Client: My target is a protein-tyrosine-phosphatase from Stentor coeruleus: MANRFFENFSQVEKNLYIGDLLTSIDYNTLLKYNINFILVCGEELSCRYPQDFTYKHLPIKDTPSTPIDQYFDDAFKFISIGLKRGSVLVHCAQARSRSVSIILSYLMKSRQIKYSKALEILKKHHPQAEPNSGFHKQLLQYEREVVKSSSCMNSIF

My starting design is an 89-residue minibinder: QKQSLEAIKGDFDLVAKLLREALEEEPDSEAAKSVKSRFLKLLVELDENKEEEGISDEELEQIYDIVGADAPEVAEEARAEVAARKAAQ

In silico complex, binder last:
Amino acid sequence: MANRFFENFSQVEKNLYIGDLLTSIDYNTLLKYNINFILVCGEELSCRYPQDFTYKHLPIKDTPSTPIDQYFDDAFKFISIGLKRGSVLVHCAQARSRSVSIILSYLMKSRQIKYSKALEILKKHHPQAEPNSGFHKQLLQYEREVVKSSSCMNSIF
Amino acid sequence: QKQSLEAIKGDFDLVAKLLREALEEEPDSEAAKSVKSRFLKLLVELDENKEEEGISDEELEQIYDIVGADAPEVAEEARAEVAARKAAQ
């Protein structure tokens, strides 16, 4: 029997997957899960099978100073379109920070939930999720920009 | 679908470097062991399907050299596995 291992390829919601570099180059796995749309979240990463899948490349460095928030809206559009047509893989090298942060930004906007809730949901499926400290701060700021607080009326007035 | 040799080399070089870094940080890491096992599987599949991938014997040796530079156990184990599968045919 195989030992328990952390999965670096996880289903986040129907037709939406997060994965690492090995997932993205494992052609048979991509076919098995009917992946059609691949969001590549890393400047060092490439679009491995451009004749078979629809790619978008976000050239993100995994450093706290990287302005990952500049990619959130492009990612949202690509994932939203991809989910209407098939299954979407969002990946970086290790499925820990960059692809995680992109998935979190998508969940926050699409479901209108706070960062802490999005992270809780993602960790149930992908427990290694851990945005770097700069991405964490940018996601908190993104929450203020995109999550409407219809139930919170804490006016200072 | 034919893939460029340079793309294959780049992907395998990056995985090998990431695995080496993970093992140097935490030698008993279960995550690193999982990456090693998955990487081994893909290298064995590439070796067994080299003709379908359009990879010459010389080019395959270059790929093994790249993997072996940072993940020598993966390269050694993949050669052994391919040899074992040929012997069982």

What does the site look like?

Consultant: The target offers a hydrophobic patch of Leu21, Leu22 and Ile25, bordered by Asp20, Thr23, Asp26, Glu44, Arg48 and Gln94. The binder covers it with its first two helices. All structures and binding outcomes here are computed, not measured.

Client: Say I claim that the binder mutant with Gln3→Val and Asp13→Arg beats the start. Do you agree?

Consultant: I disagree; predicted binding is about equal. In the binder's opening loop, Val3 gives up glutamine's hydrogen bond to target Arg48, but still touches it and reaches target Tyr49. Position 13, in helix 1, has no lasting contact either way. The start remains the working design.

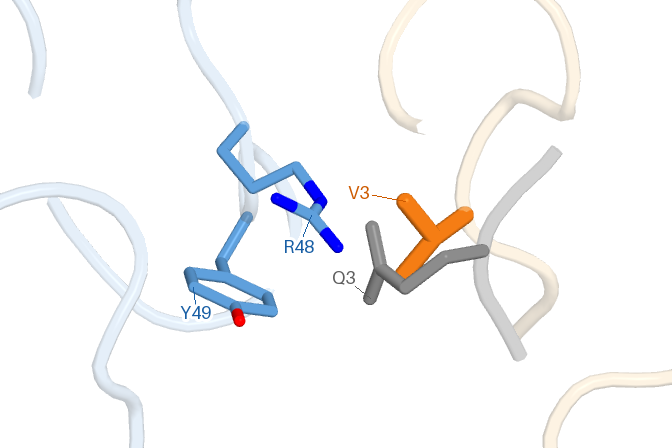
Gln3→Val beside target Arg48 and Tyr49, with the old side chain gray, the new one orange and target residues blue. Each close-up shows one of several predicted models, with close polar atoms joined by dashes; the discussion ignores those that don't recur across predictions.

Client: True or false: the mutant with Leu14→Arg and Leu46→Ile binds less tightly than the working design.

Consultant: True, it is predicted to bind less tightly. Arg14, in helix 1, keeps the contact with target Leu21 and adds a hydrogen bond to the backbone of target Glu44, while position 46 stays off the interface. A charge beside the hydrophobic patch may cost more than that bond repays, though the edits aren't separated. Neither is kept.

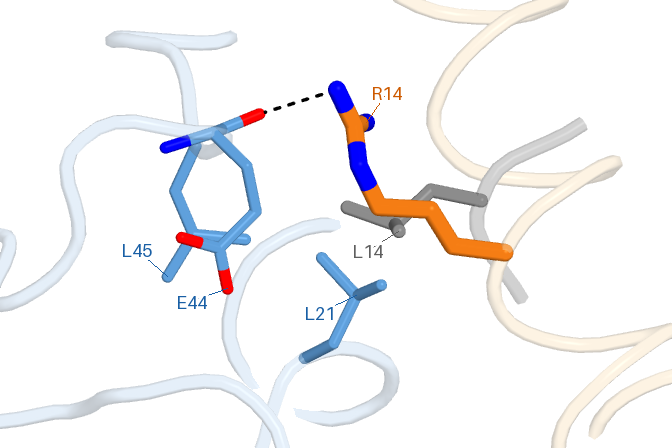
Leu14→Arg near target Leu21, Glu44 and Leu45.

Client: What verdict would you give Leu14→Ile?

Consultant: Favourable; predicted binding goes up. Leucine rests against target Leu21, whereas isoleucine touches target Glu44 as well. Branching closer to the backbone probably fits this edge of the patch better while staying nonpolar. Ile14 joins the working design.

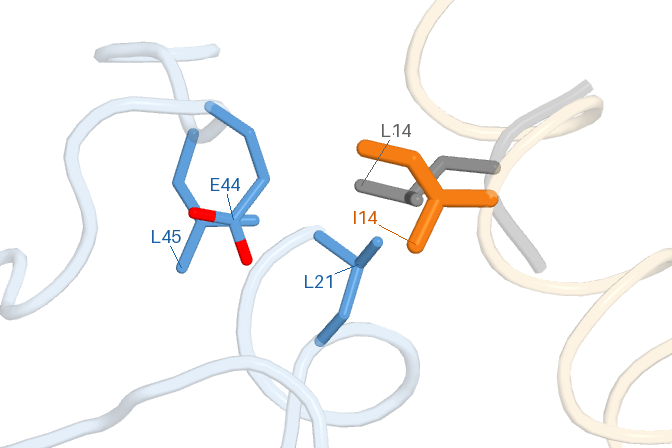
Leu14→Ile near target Leu21, Glu44 and Leu45.

Client: Is Phe12→Glu a gain-of-affinity edit?

Consultant: No, it sharply reduces predicted affinity. Phe12, in helix 1, lies against target Ile25. The mutant cannot be placed reliably on the target, so its contacts are unknown, but a carboxylate is presumably a poor substitute for a ring covering a hydrophobic side chain. Phe12 stays.

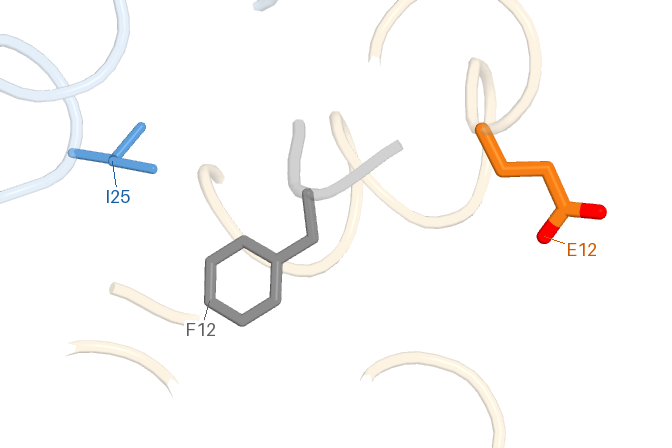
Phe12→Glu beside target Ile25, with the mutant laid onto the earlier design's pose.

Client: Tell me whether Val15→Tyr with Arg38→His affects binding.

Consultant: It seems to: modelled binding weakens greatly. Arg38, in helix 2, forms a salt bridge with target Asp20 and a hydrogen bond to target Thr23. Histidine loses both and bonds to target Asp26 instead. In helix 1, Tyr15 keeps valine's contacts with target Leu21 and Leu22 and bonds to target Asp20. The lost charge pair or tyrosine's bulk could be responsible, and both edits are dropped.

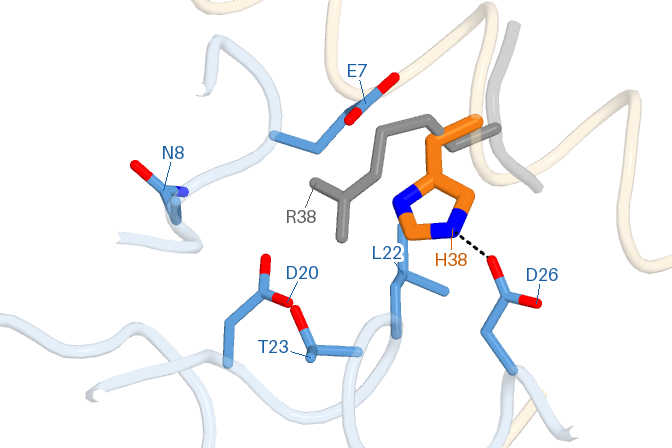
Arg38→His among target Asp20, Leu22, Thr23 and Asp26.

Client: Suppose Leu18→Trp and Ser34→Asp are present. Does this become a poorer binder?

Consultant: No, a better one, by prediction. Leu18, in helix 1, touches only Gln94 on the target. Tryptophan spreads across target Asp20, Leu22 and Gln94 and hydrogen-bonds to the last. In helix 2, Asp34 trades serine's packing and backbone hydrogen bond with target Phe6 for contact with target Glu7. The broad indole is a plausible source of the gain, but this pair alone can't assign credit. Both edits enter the working design.

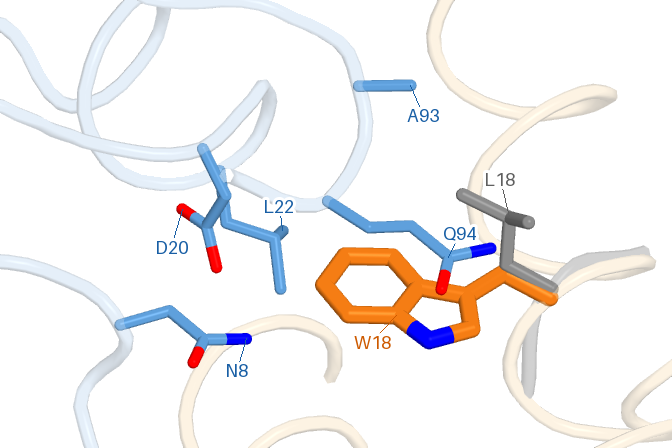
Leu18→Trp among target Asp20, Leu22 and Gln94.

Client: My claim is that Ile14→Glu with Arg38→Lys improves on the working design. Agree or disagree?

Consultant: Disagree; it is expected to bind far worse, and no dependable bound arrangement emerges. Glu14 would put an acid where isoleucine meets target Leu21 and the acidic Glu44, and lysine may be less able to serve target Asp20 and Thr23 together. Those are only inferences. Neither edit is kept.

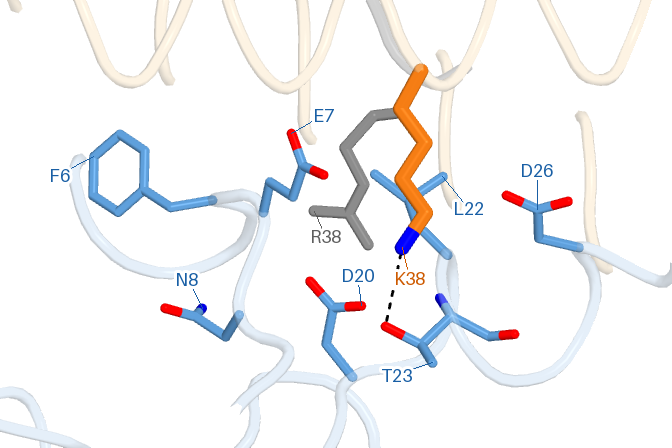
Arg38→Lys among target Glu7, Asp20, Leu22 and Thr23.

Client: True or false: Arg38→Lys with Leu42→Thr loosens binding.

Consultant: True, computed binding is weaker. Lysine retains arginine's links to target Asp20, Leu22, Thr23 and the Glu7 backbone. Further along helix 2, however, Leu42 covers target Leu22, Ile25 and Asp26, whereas threonine only grazes the first two. Binder Trp18 also loses target Leu22. Thinner hydrophobic packing looks the likelier cause, though it isn't isolated. The working design stands.

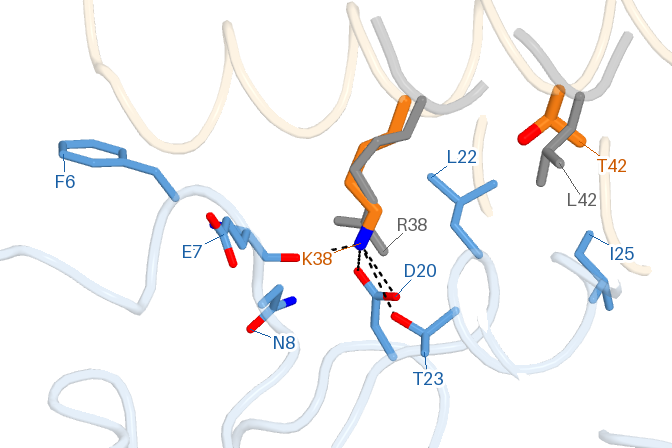
Arg38→Lys and Leu42→Thr near target Asp20, Leu22, Thr23 and Ile25.

Client: What is your verdict on Asp11→Trp with Val15→Leu?

Consultant: Strongly unfavourable; predicted binding falls a long way. In helix 1, Trp11 still meets target Leu21 and Ile25 and gains a hydrogen bond to target Ser46, but forfeits aspartate's salt bridge with target Arg48. Leu15 keeps valine's partners, while binder Phe12 comes off target Ile25. The larger side chains may keep the helix from seating properly, despite new contacts elsewhere. Both are discarded.

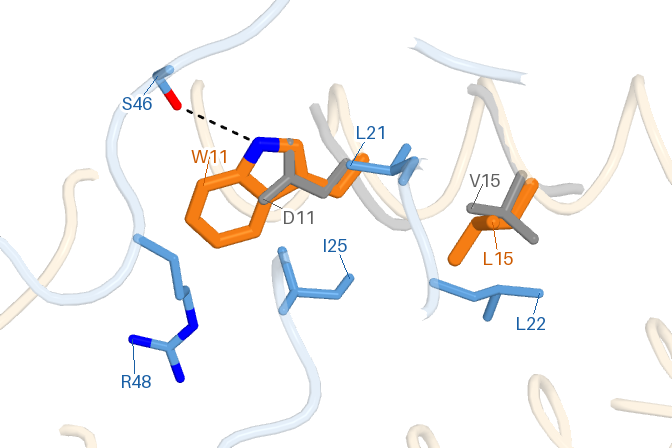
Asp11→Trp and Val15→Leu near target Leu21, Leu22, Ile25, Ser46 and Arg48.

Client: Does Trp18→Glu bring a gain in affinity?

Consultant: No, it lowers modelled affinity. Glutamate still touches target Gln94 but loses the hydrogen bond to it, along with the packing against target Asp20 and Leu22. This lone edit supports the indole's value, and an acid near target Asp20 may add a penalty. Trp18 stays.

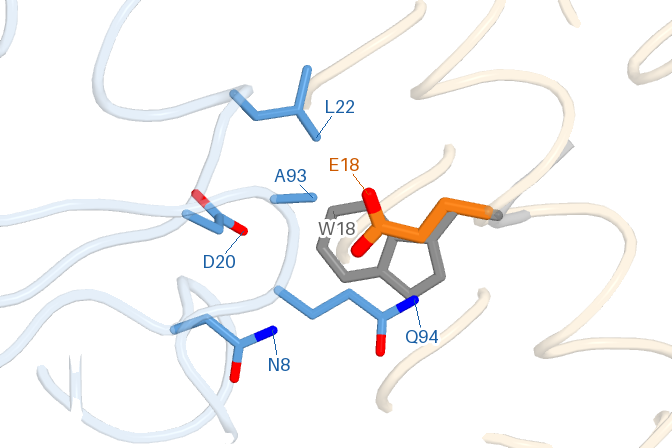
Trp18→Glu among target Asp20, Leu22 and Gln94.

Client: Tell me whether Gln3→Asp makes a difference to binding.

Consultant: It doesn't appear to in the predictions. Gln3 has no persistent target contact in the working design, and aspartate makes none either, so this loop position probably contributes little. The edit isn't carried forward.

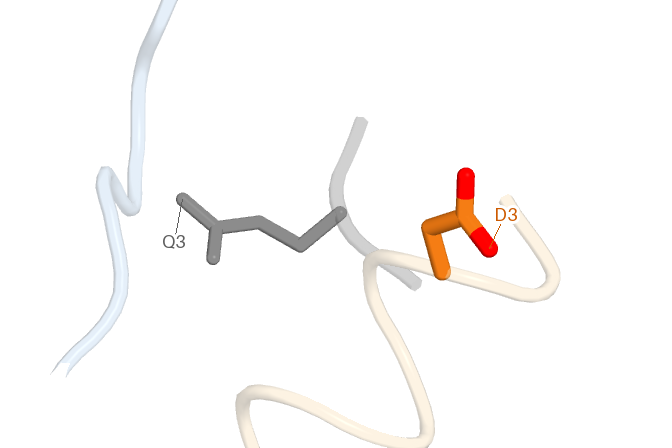
Gln3→Asp, with the old binder laid onto the new pose and no target residue close enough to draw.

Client: Suppose the binder carries Arg38→Tyr and Phe39→Arg. Is it a poorer binder?

Consultant: Yes, it is predicted to be poorer. Tyr38 hydrogen-bonds to target Asp20 but cannot form a salt bridge. Its neighbour Phe39 leans on target Leu22, whereas Arg39 finds no steady partner. The binder shifts toward target Phe5 and Ala93, and helix 1 loses contacts with target Leu21 and Ile25. An arginine one position along apparently can't stand in for Arg38. Neither edit is kept.

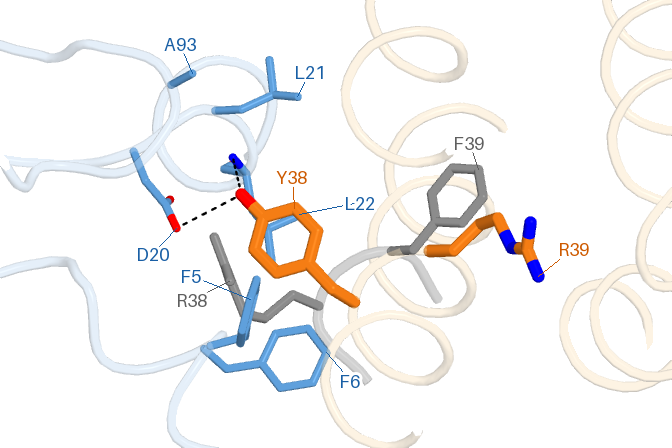
Arg38→Tyr and Phe39→Arg near target Phe5, Asp20 and Leu22, with the old binder laid onto the new pose.

Client: I claim the mutant with Gln3→Tyr and Ile14→Phe binds better than the working design. Do you agree?

Consultant: I disagree; the two are predicted to be about equal. Tyr3 reaches target Cys47 and Arg48. Phe14 holds on to target Leu21 and exchanges target Glu44 for Ala93 and Gln94. Meanwhile, target Arg48 switches its salt bridge from binder Asp11 to binder Glu53. These trades may simply cancel, and the working design is unchanged.

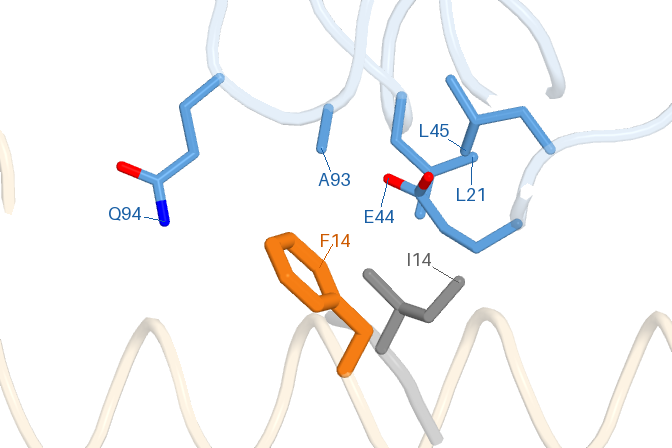
Ile14→Phe among target Leu21, Glu44, Ala93 and Gln94.

Client: True or false: the Asp34→Gln mutant binds less tightly.

Consultant: False; computed binding is roughly equal. Aspartate sits against target Glu7, while glutamine just brushes target Phe6. That tolerance suggests Trp18 matters more than the aspartate it arrives with. Asp34 stays.

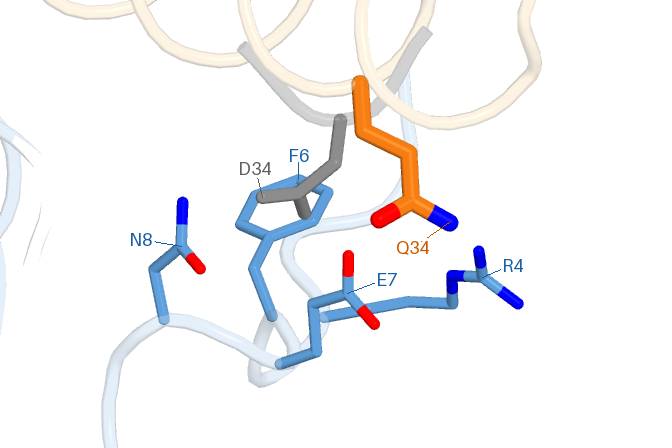
Asp34→Gln near target Phe6 and Glu7.

Client: How would you judge Phe39→Ser with Lys41→Arg?

Consultant: Neutral; predicted binding is flat. In helix 2, Arg41 preserves lysine's salt bridge with target Asp26. Ser39 hardly reaches target Leu22, and binder Phe12 loses target Ile25. The contacts don't explain why shedding that packing costs so little. Neither edit is adopted.

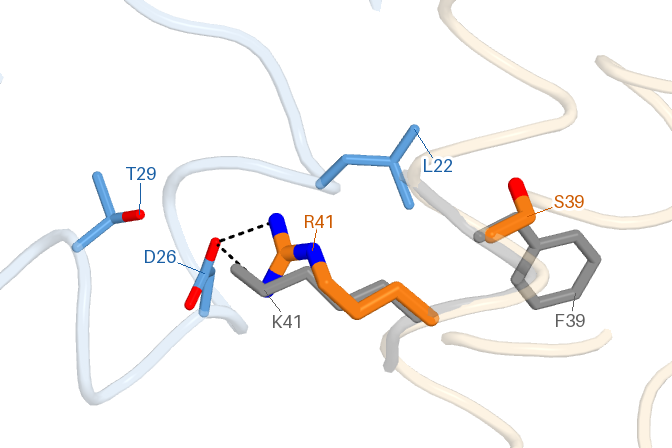
Lys41→Arg and Phe39→Ser near target Leu22, Asp26 and Thr29.

Client: Is Trp18→Tyr a gain-of-affinity edit?

Consultant: No, expected affinity drops. Tyrosine touches target Gln94 and hydrogen-bonds to target Asn8, but gives up the bond to that glutamine and the cover over target Asp20 and Leu22. Being aromatic seems insufficient without tryptophan's breadth and the placement of its hydrogen-bond donor. Trp18 stays.

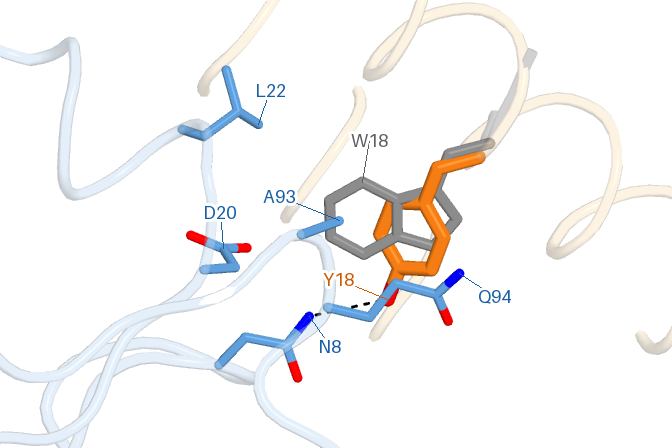
Trp18→Tyr among target Asn8, Asp20, Leu22 and Gln94.

Client: Tell me whether Arg38→Asn with Phe39→Thr affects binding.

Consultant: It seems to: predicted binding weakens severely. Asn38 touches target Phe6 and Leu22 but loses arginine's polar links to target Glu7, Asp20 and Thr23. Thr39 only skims target Leu22, and binder Phe12 leaves target Ile25. Binder Glu30 and Asp34 also end up near like charges, target Glu7 and Asp20 respectively. Since the Ser39 mutant holds up, losing Arg38 is the likelier cause. Both edits are dropped.

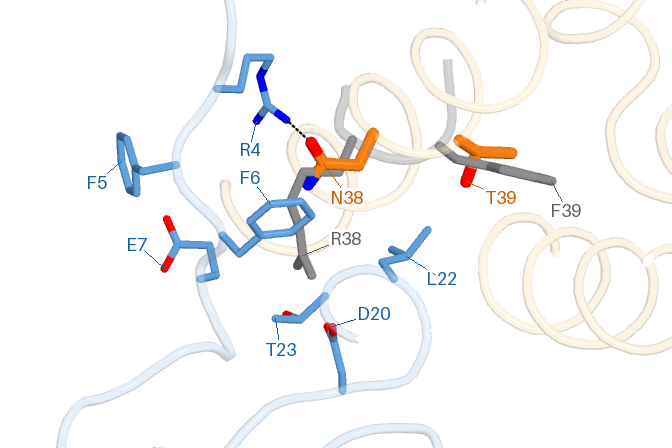
Arg38→Asn and Phe39→Thr near target Phe6, Glu7, Asp20, Leu22 and Thr23.

Client: Which design comes out best overall?

Consultant: The one carrying Leu14→Ile, Leu18→Trp and Ser34→Asp. It is predicted to bind far better than the start, with a confidently modelled interface. Its sequence is: QKQSLEAIKGDFDIVAKWLREALEEEPDSEAAKDVKSRFLKLLVELDENKEEEGISDEELEQIYDIVGADAPEVAEEARAEVAARKAAQ

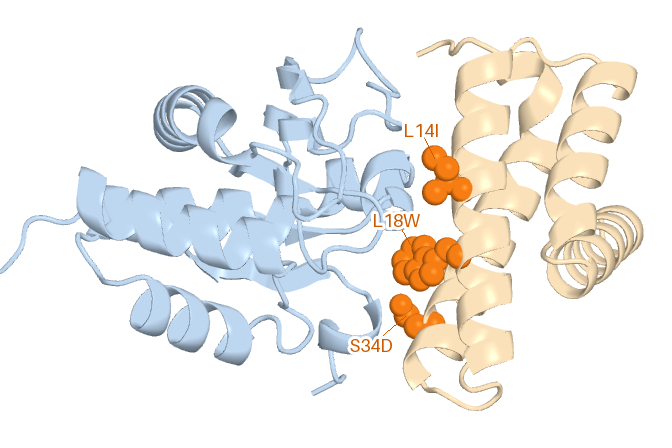
The whole final complex, with the target pale blue, the binder pale orange and the side chains that differ from the start as orange spheres.

Client: So what does this target want from a binder?

Consultant: The predictions favor close-fitting nonpolar cover over target Leu21, Leu22 and Ile25, supplied by binder Phe12, Ile14, Val15, Trp18, Val35 and Leu42. Single edits give the clearest lessons: isoleucine beats leucine at 14, tryptophan beats tyrosine and glutamate at 18, and phenylalanine far outdoes glutamate at 12.

Around that patch, they favor complementary charges: binder Arg38 at target Asp20, lysine or arginine at binder position 41 facing target Asp26, and a binder acid such as Asp11 facing target Arg48. Every mutant replacing Arg38 fares worse, although each carries a second edit. Binder positions 3, 13 and 34 look tolerant, and 39 may be too.

The predictions argue against charged residues at binder positions 12 and 14, a smaller side chain at 18 and, with less certainty because the edits come in pairs, extra bulk at 11 and 15, a small polar residue at 42 or the loss of the positive charge at 38.